Designing a minibinder for a Strongyloidea Emp24/gp25L/p24 family protein

Target sequence: MHIHRTQGPDISPGEFFTIPIIVPEGKSLLWDFTTSGEIEFFIYRDKDERHLVYPRLRLVTAKLAEEGVLPNLPGGEYSLVFANRGTYFTTKLEYAITLV

Starting binder: QRKRRSRTAELEALDERIRNYIEQILRYDQEIARLRAMVYRAAEDGNGELARFYAEELGRYRSRYRRVIRAYVAAVREKRRAERRLARRRRQ

Folding the sequences together gives this model.
Amino acid sequence: MHIHRTQGPDISPGEFFTIPIIVPEGKSLLWDFTTSGEIEFFIYRDKDERHLVYPRLRLVTAKLAEEGVLPNLPGGEYSLVFANRGTYFTTKLEYAITLV
Amino acid sequence: QRKRRSRTAELEALDERIRNYIEQILRYDQEIARLRAMVYRAAEDGNGELARFYAEELGRYRSRYRRVIRAYVAAVREKRRAERRLARRRRQ
């Protein structure tokens, strides 16, 4: 597992950052990220924003490492979304995404 | 012939382990979501002691979750190695 994180963008209040990734049939999608502040995280597949494959996760507390997996996925384009739902502060993001 | 049977048993055992890890992952997802909600509710109610209690439990569950994820990845990789070994021997 690669644990070296990529520096993501600064995410201003009301803005979001989306990482699209093609997942081959039967692969698992792993993530590991840290934020400097408030973030909402979710995942959808093939532009189907109404049916999340990973439900909205709201992190409102101190900087935390967040790790997770979606195992054994159907093939498709998955979009990992990081949204700043706060009002005042920009959130910094670092992330690692792995397929297994 | 005995080696072939043993490798089939190995793959079946790995499949069972992988299914069990997936089930654990799904259960941890649900329990972690519940604990987060409890932390937020306790904080909203002004009950700092209860919020801290649930936050500590959440931390413990997140640590266990990470370990299960790593075990799952290891099992998937082990299964693929076993499948490659079996495929080579069947072709030779």

Every structure and effect described here comes from computational prediction, not from measurement.

Problem: How do I22Y, R36D, V73L and R77S affect the starting binder?

Solution: The design is far less likely to bind, by the model. It has no reliable placement. Originally, binder Ile22 meets target Pro71, Val73 meets target Leu30 and Val100, and Arg36 on helix 1 forms a salt bridge with target Glu66. Aspartate could repel that glutamate, though no mutation is tested alone.

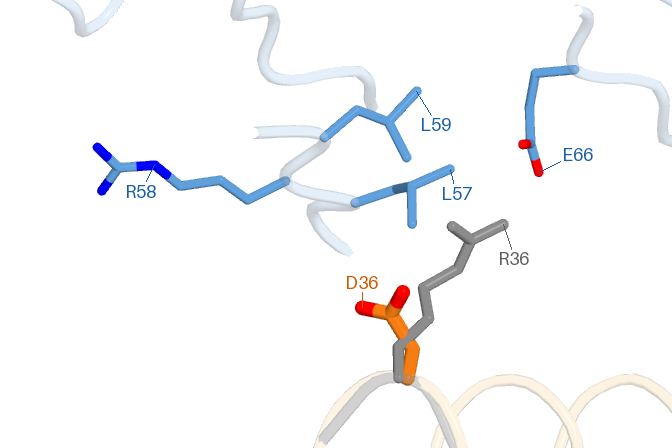
R36D on the earlier pose near target Leu57, Leu59 and Glu66, with the old side chain gray, the new orange and the target blue. Here and below, any dashes link polar atoms that lie close in one sampled model; the text counts only contacts that most of the models share.

Problem: What do R36H and R62K do to the same parent?

Solution: They are predicted to improve binding. His36 still lies against target Leu57 and Leu59, but trades the Glu66 salt bridge for a hydrogen bond. Lys62, on helix 2, preserves arginine's bonds to target Glu66 and the Ala65 backbone. Binder Tyr40 now bonds to target Arg58 itself instead of its backbone. The compact histidine may fit this patch better. This design becomes the parent.

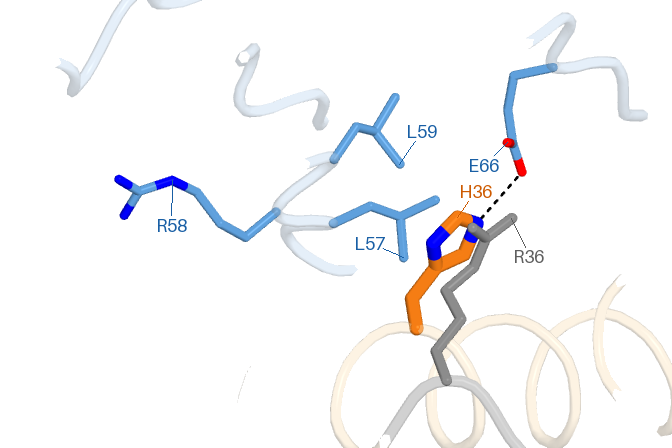
R36H beside target Leu57, Arg58, Leu59 and Glu66.

Problem: What follows from E10A and A74V?

Solution: Predicted binding is essentially unchanged. Neither helical position engages the target before or after, and the parent stays.

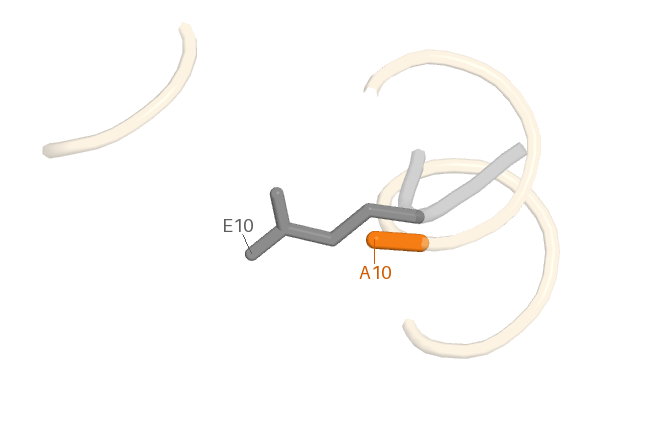
E10A, with no target residue near enough to draw.

Problem: How does a design with I22W, I32Y, Y40N and R80W fare?

Solution: It is predicted to bind much more weakly. The model cannot place it with certainty. The parent's Tyr40, on helix 1, covers target Arg58 and Val60, which the shorter asparagine may not reach. The new bulky rings could also crowd the interface.

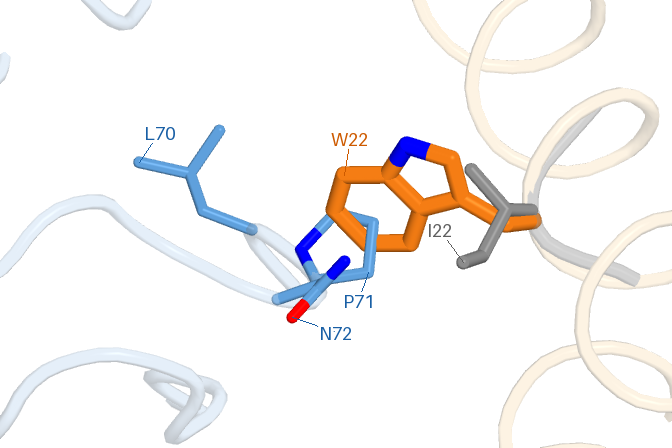
I22W on the earlier pose near target Leu70, Pro71 and Asn72.

Problem: What happens with K62Y, R70E, R77K and R80A on helix 2?

Solution: They are predicted to impair binding severely. The binder shifts position, losing the salt bridges from Lys62 to target Glu66 and from Arg70 to target Glu67. This acidic stretch probably favors positive partners, and glutamate at binder position 70 could be repelled.

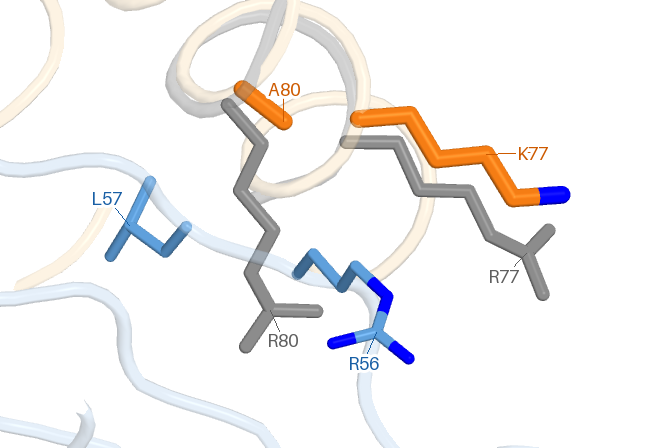
R80A and R77K near target Arg56 and Leu57, with the old binder laid onto the new pose.

Problem: What is the effect of Y40F with Y72Q?

Solution: By the model, binding becomes far less likely. No dependable complex emerges. Phenylalanine lacks the hydroxyl with which binder Tyr40 can bond to target Arg58, while glutamine removes the helix 2 ring resting on target Pro71. Either loss could matter.

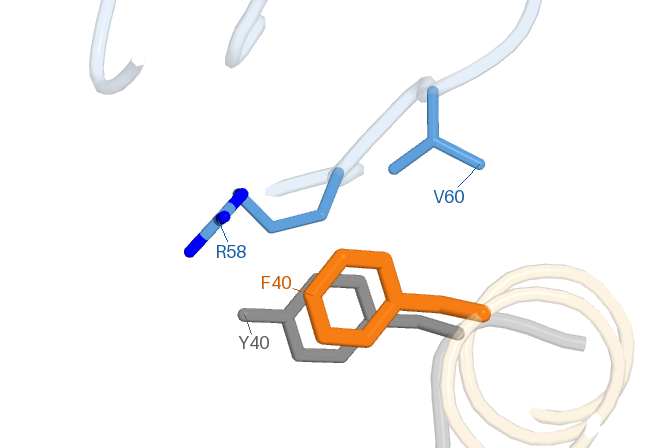
Y40F beside target Arg58 and Val60.

Problem: How do A33D, H36Y, K62A and Y72E compare with the parent?

Solution: Much weaker binding is predicted. The placement is uncertain, so explanations rest on the parent's contacts. The mutations replace binder His36 and Lys62, both partners of target Glu66, and put negative charges near the target's nonpolar Leu57 and Pro71, where they are probably unwelcome.

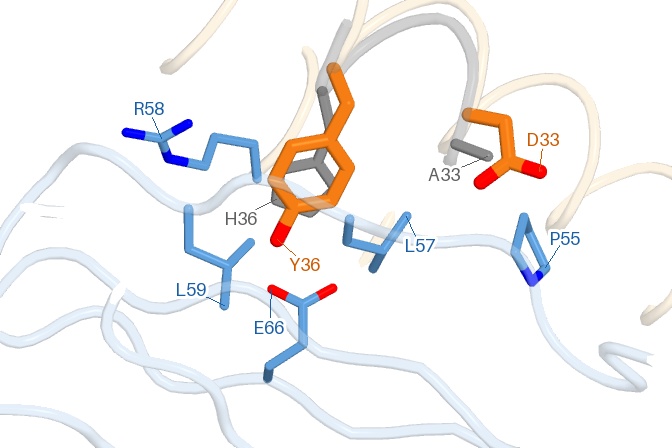
H36Y and A33D on the earlier pose near target Pro55, Leu57 and Glu66.

Problem: What comes of I22W and Y40Q on helix 1?

Solution: The design is predicted to bind more weakly. Trp22 keeps target Pro71 and also reaches Asn72. Gln40 still touches target Arg58 and Val60 but loses the hydrogen bond to Arg58, a plausible cost that the added contact may not repay.

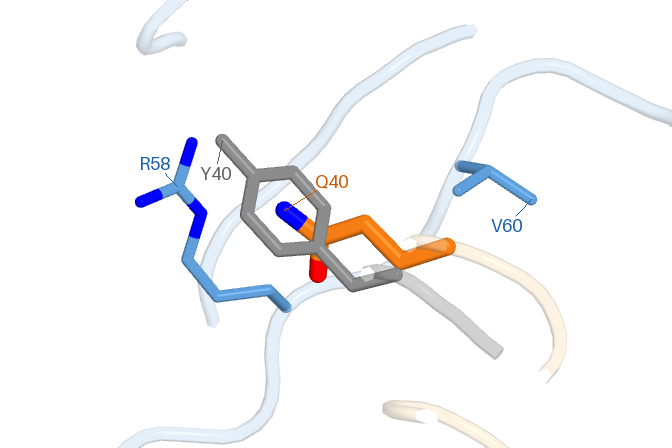
Y40Q beside target Arg58 and Val60.

Problem: What do L26N, D29Q, A33I and Y72F produce?

Solution: This design is more likely to bind, by the model. On helix 1, Gln29 retains contact with target Tyr54 and adds a hydrogen bond to the Val69 backbone. Ile33 nestles against target Tyr54, Pro55 and Leu57, a largely nonpolar patch that alanine hardly reached. Phe72 loses its hydrogen bond to target Ser28 but still touches it and Pro71, and Asn26 makes no lasting contact. Binder Arg66 also gains a salt bridge with target Glu67. Fuller packing may explain the gain, though the credit cannot be divided. This design becomes the parent.

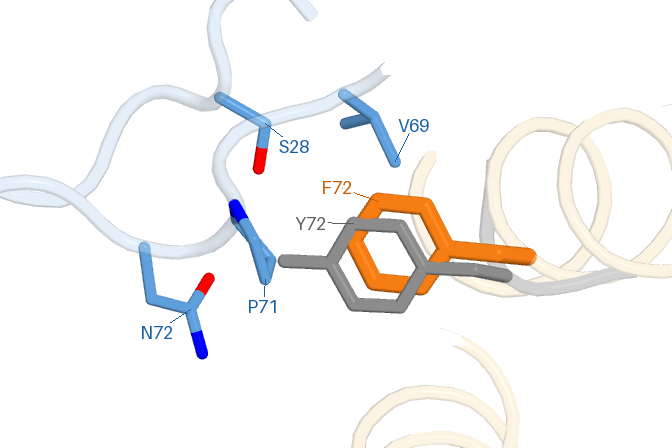
Y72F beside target Ser28, Val69, Pro71 and Asn72.

Problem: How do L50R and R80N on helix 2 affect binding?

Solution: The prediction stays about level. Binder position 50 remains out of contact. Asn80 removes a positive charge near target Lys27, but that potential repulsion apparently matters little. The parent is retained.

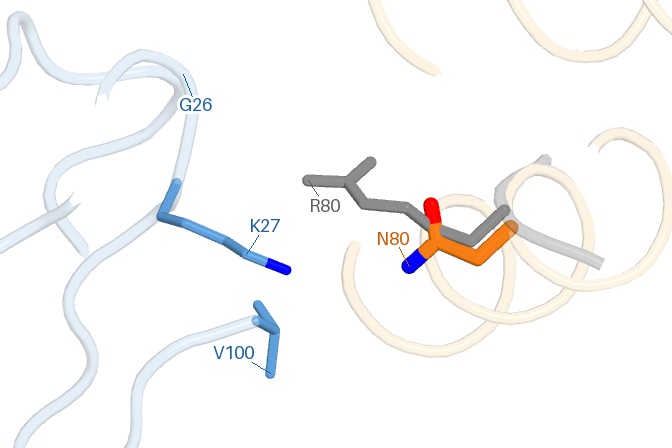
R80N near target Gly26, Lys27 and Val100.

Problem: What is the result of I22Q and R91A?

Solution: Binding is predicted to be about the same. Gln22 touches target Pro71 as isoleucine does, suggesting that this contact tolerates a polar side chain. Binder position 91 stays clear of the target. The parent stands.

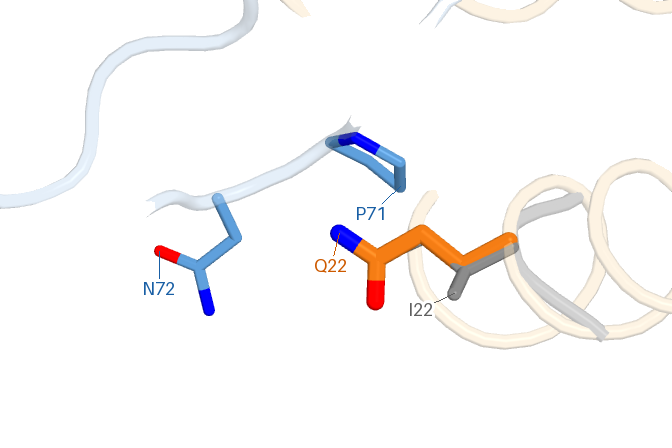
I22Q beside target Pro71 and Asn72.

Problem: How does helix 2 respond to L58I, K62R, R66L and F72L?

Solution: The set is predicted to impair binding greatly. Arg62 keeps the bridge to target Glu66, but Leu66 cannot form one with target Glu67, and Leu72 only grazes target Pro71. Losing both a charge pair and a broad ring is a likely cause.

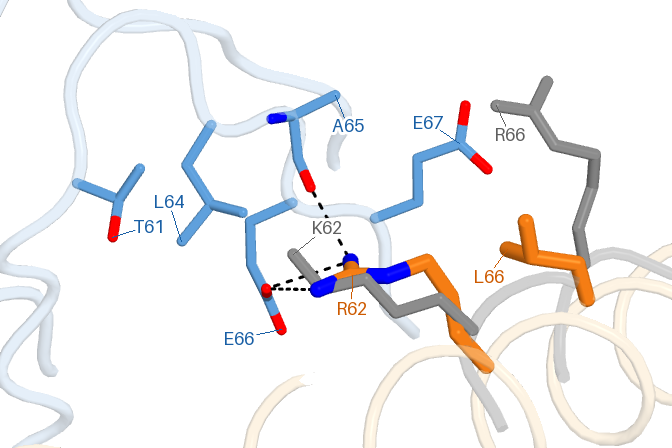
K62R and R66L near target Ala65, Glu66 and Glu67.

Problem: What do I25V, F53Y, E56D and R80N change?

Solution: Predicted binding hardly moves. Val25 on helix 1, though smaller, preserves the nonpolar contact with target Val69. The other new side chains have no persistent partners. The parent remains.

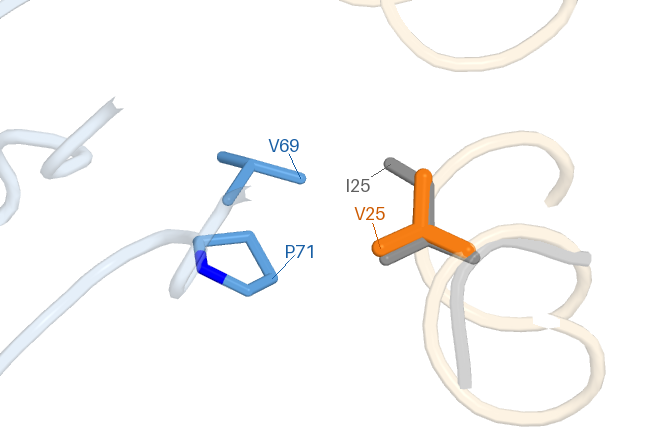
I25V beside target Val69 and Pro71.

Problem: What happens when Q1H accompanies I22Q?

Solution: The model finds binding about equally likely. The binder's first residue makes no regular contact, and Gln22 again meets target Pro71. Neither mutation is kept.

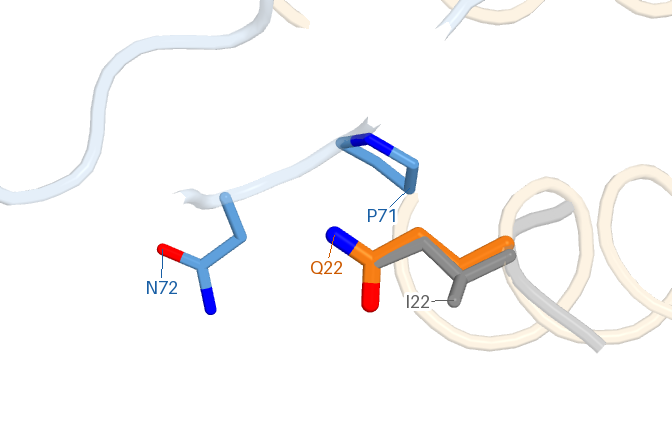
I22Q near target Pro71 and Asn72.

Problem: How do Q29P, V39A, A55V and Y65K fare?

Solution: Binding is predicted to weaken sharply. Binder Gln29 and Tyr65 both lose their hydrogen bonds to the target's Val69 backbone, and proline may distort helix 1. Lys65 gains a salt bridge with target Glu66, but binder His36 loses its bond to that residue and its contact with target Leu57.

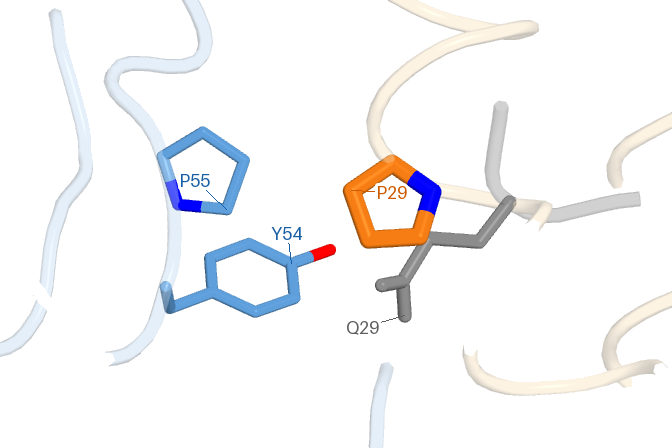
Q29P near target Tyr54 and Pro55, with the old binder laid onto the new pose.

Problem: What is the outcome of I33Y, V39A, L58R and I69L?

Solution: The design is less likely to bind, by the model. Tyr33 leaves target Tyr54 and reaches Arg56, while Leu69 on helix 2 exchanges target Gly68 for Leu30. Binder Arg58 pairs with target Glu66, which binder His36 releases. The new contacts apparently fail to make up for those displaced.

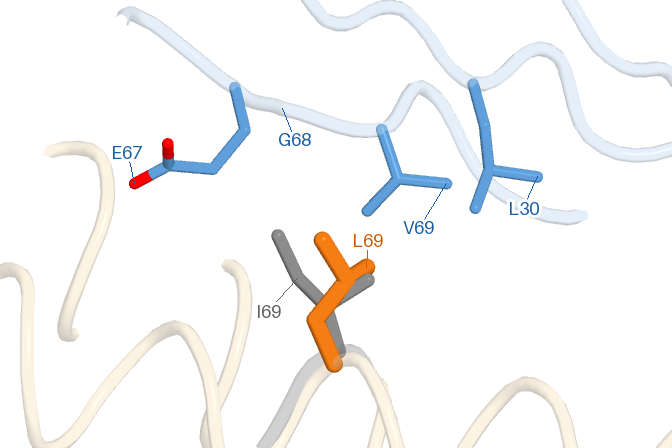
I69L beside target Leu30, Gly68 and Val69.

Problem: What do L14V, Q29S, I33H and H36R do on helix 1?

Solution: They are predicted to impair binding. The short Ser29 loses the bond to the target's Val69 backbone and scarcely reaches Tyr54, and His33 gives up target Leu57. Arg36 restores its salt bridge with target Glu66, which seemingly does not offset the looser packing.

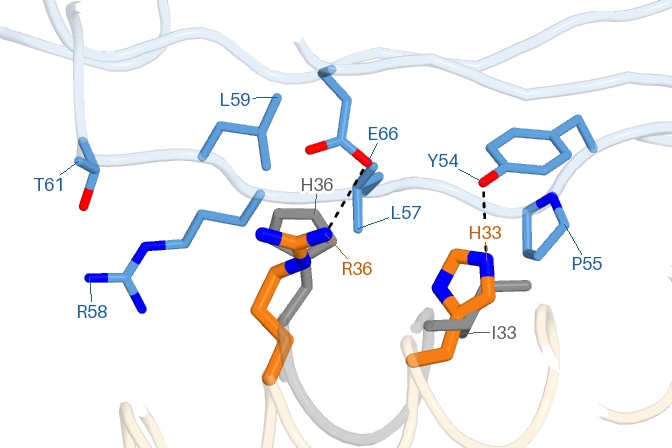
H36R and I33H near target Tyr54, Pro55, Leu57 and Glu66.

Problem: How does I22Q perform with A43H?

Solution: No appreciable change in binding is predicted. Gln22 keeps target Pro71, and His43 on helix 1 adds a contact with target Val60 without evident benefit. The parent is unchanged.

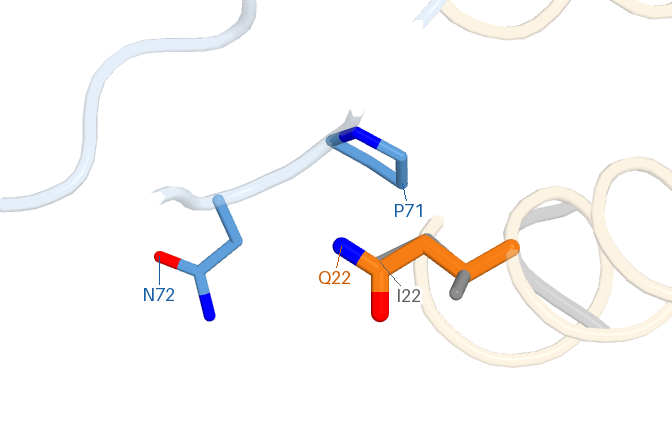
I22Q next to target Pro71 and Asn72.

Problem: What results from Q29M, I33S, Y65N and R80L?

Solution: The design is predicted to bind far more weakly. Met29 still touches target Tyr54 but drops the bond to the Val69 backbone. Ser33 only skims target Pro55 and Leu57, and Asn65 loses tyrosine's hold on target Gly68 and Val69. These combined losses probably loosen both helices' grip.

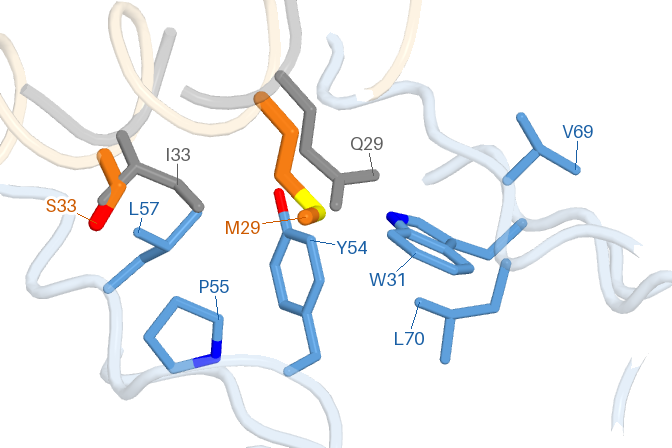
Q29M and I33S near target Tyr54, Pro55, Leu57 and Val69.

The best design overall carries L26N, D29Q, A33I, R36H, R62K and Y72F. By the model, it is far more likely to bind than the starting binder.

Final binder: QRKRRSRTAELEALDERIRNYIEQINRYQQEIIRLHAMVYRAAEDGNGELARFYAEELGRYKSRYRRVIRAFVAAVREKRRAERRLARRRRQ

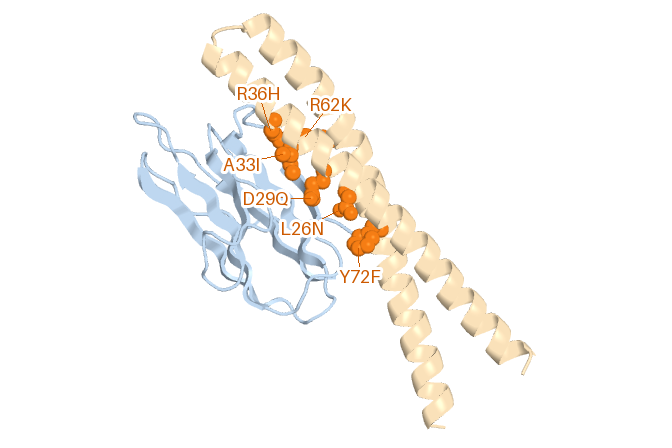
The final complex, with the target pale blue, the binder pale orange and side chains that differ from the start as orange spheres.

On binder helix 1, the predictions favor glutamine at 29 to bond with the target's Val69 backbone, and a branched nonpolar residue at 33 against target Tyr54, Pro55 and Leu57. They also favor histidine at 36 between target Leu57, Leu59 and Glu66, and tyrosine at 40 against target Arg58 and Val60.

On helix 2, they favor positive side chains at 62, 66 and 70 facing target Glu66 and Glu67, tyrosine at 65 over target Gly68, and an aromatic ring at 72 on target Pro71. Nonpolar Ile69 and Val73 complete the contact. Binder positions 22, 25 and 80 tolerate some substitution.

The predictions argue against acidic residues facing the target's glutamates or nonpolar patches, proline within helix 1, and smaller replacements at binder positions 29, 33, 40, 65 and 72. These preferences are inferred from mutations made in combination.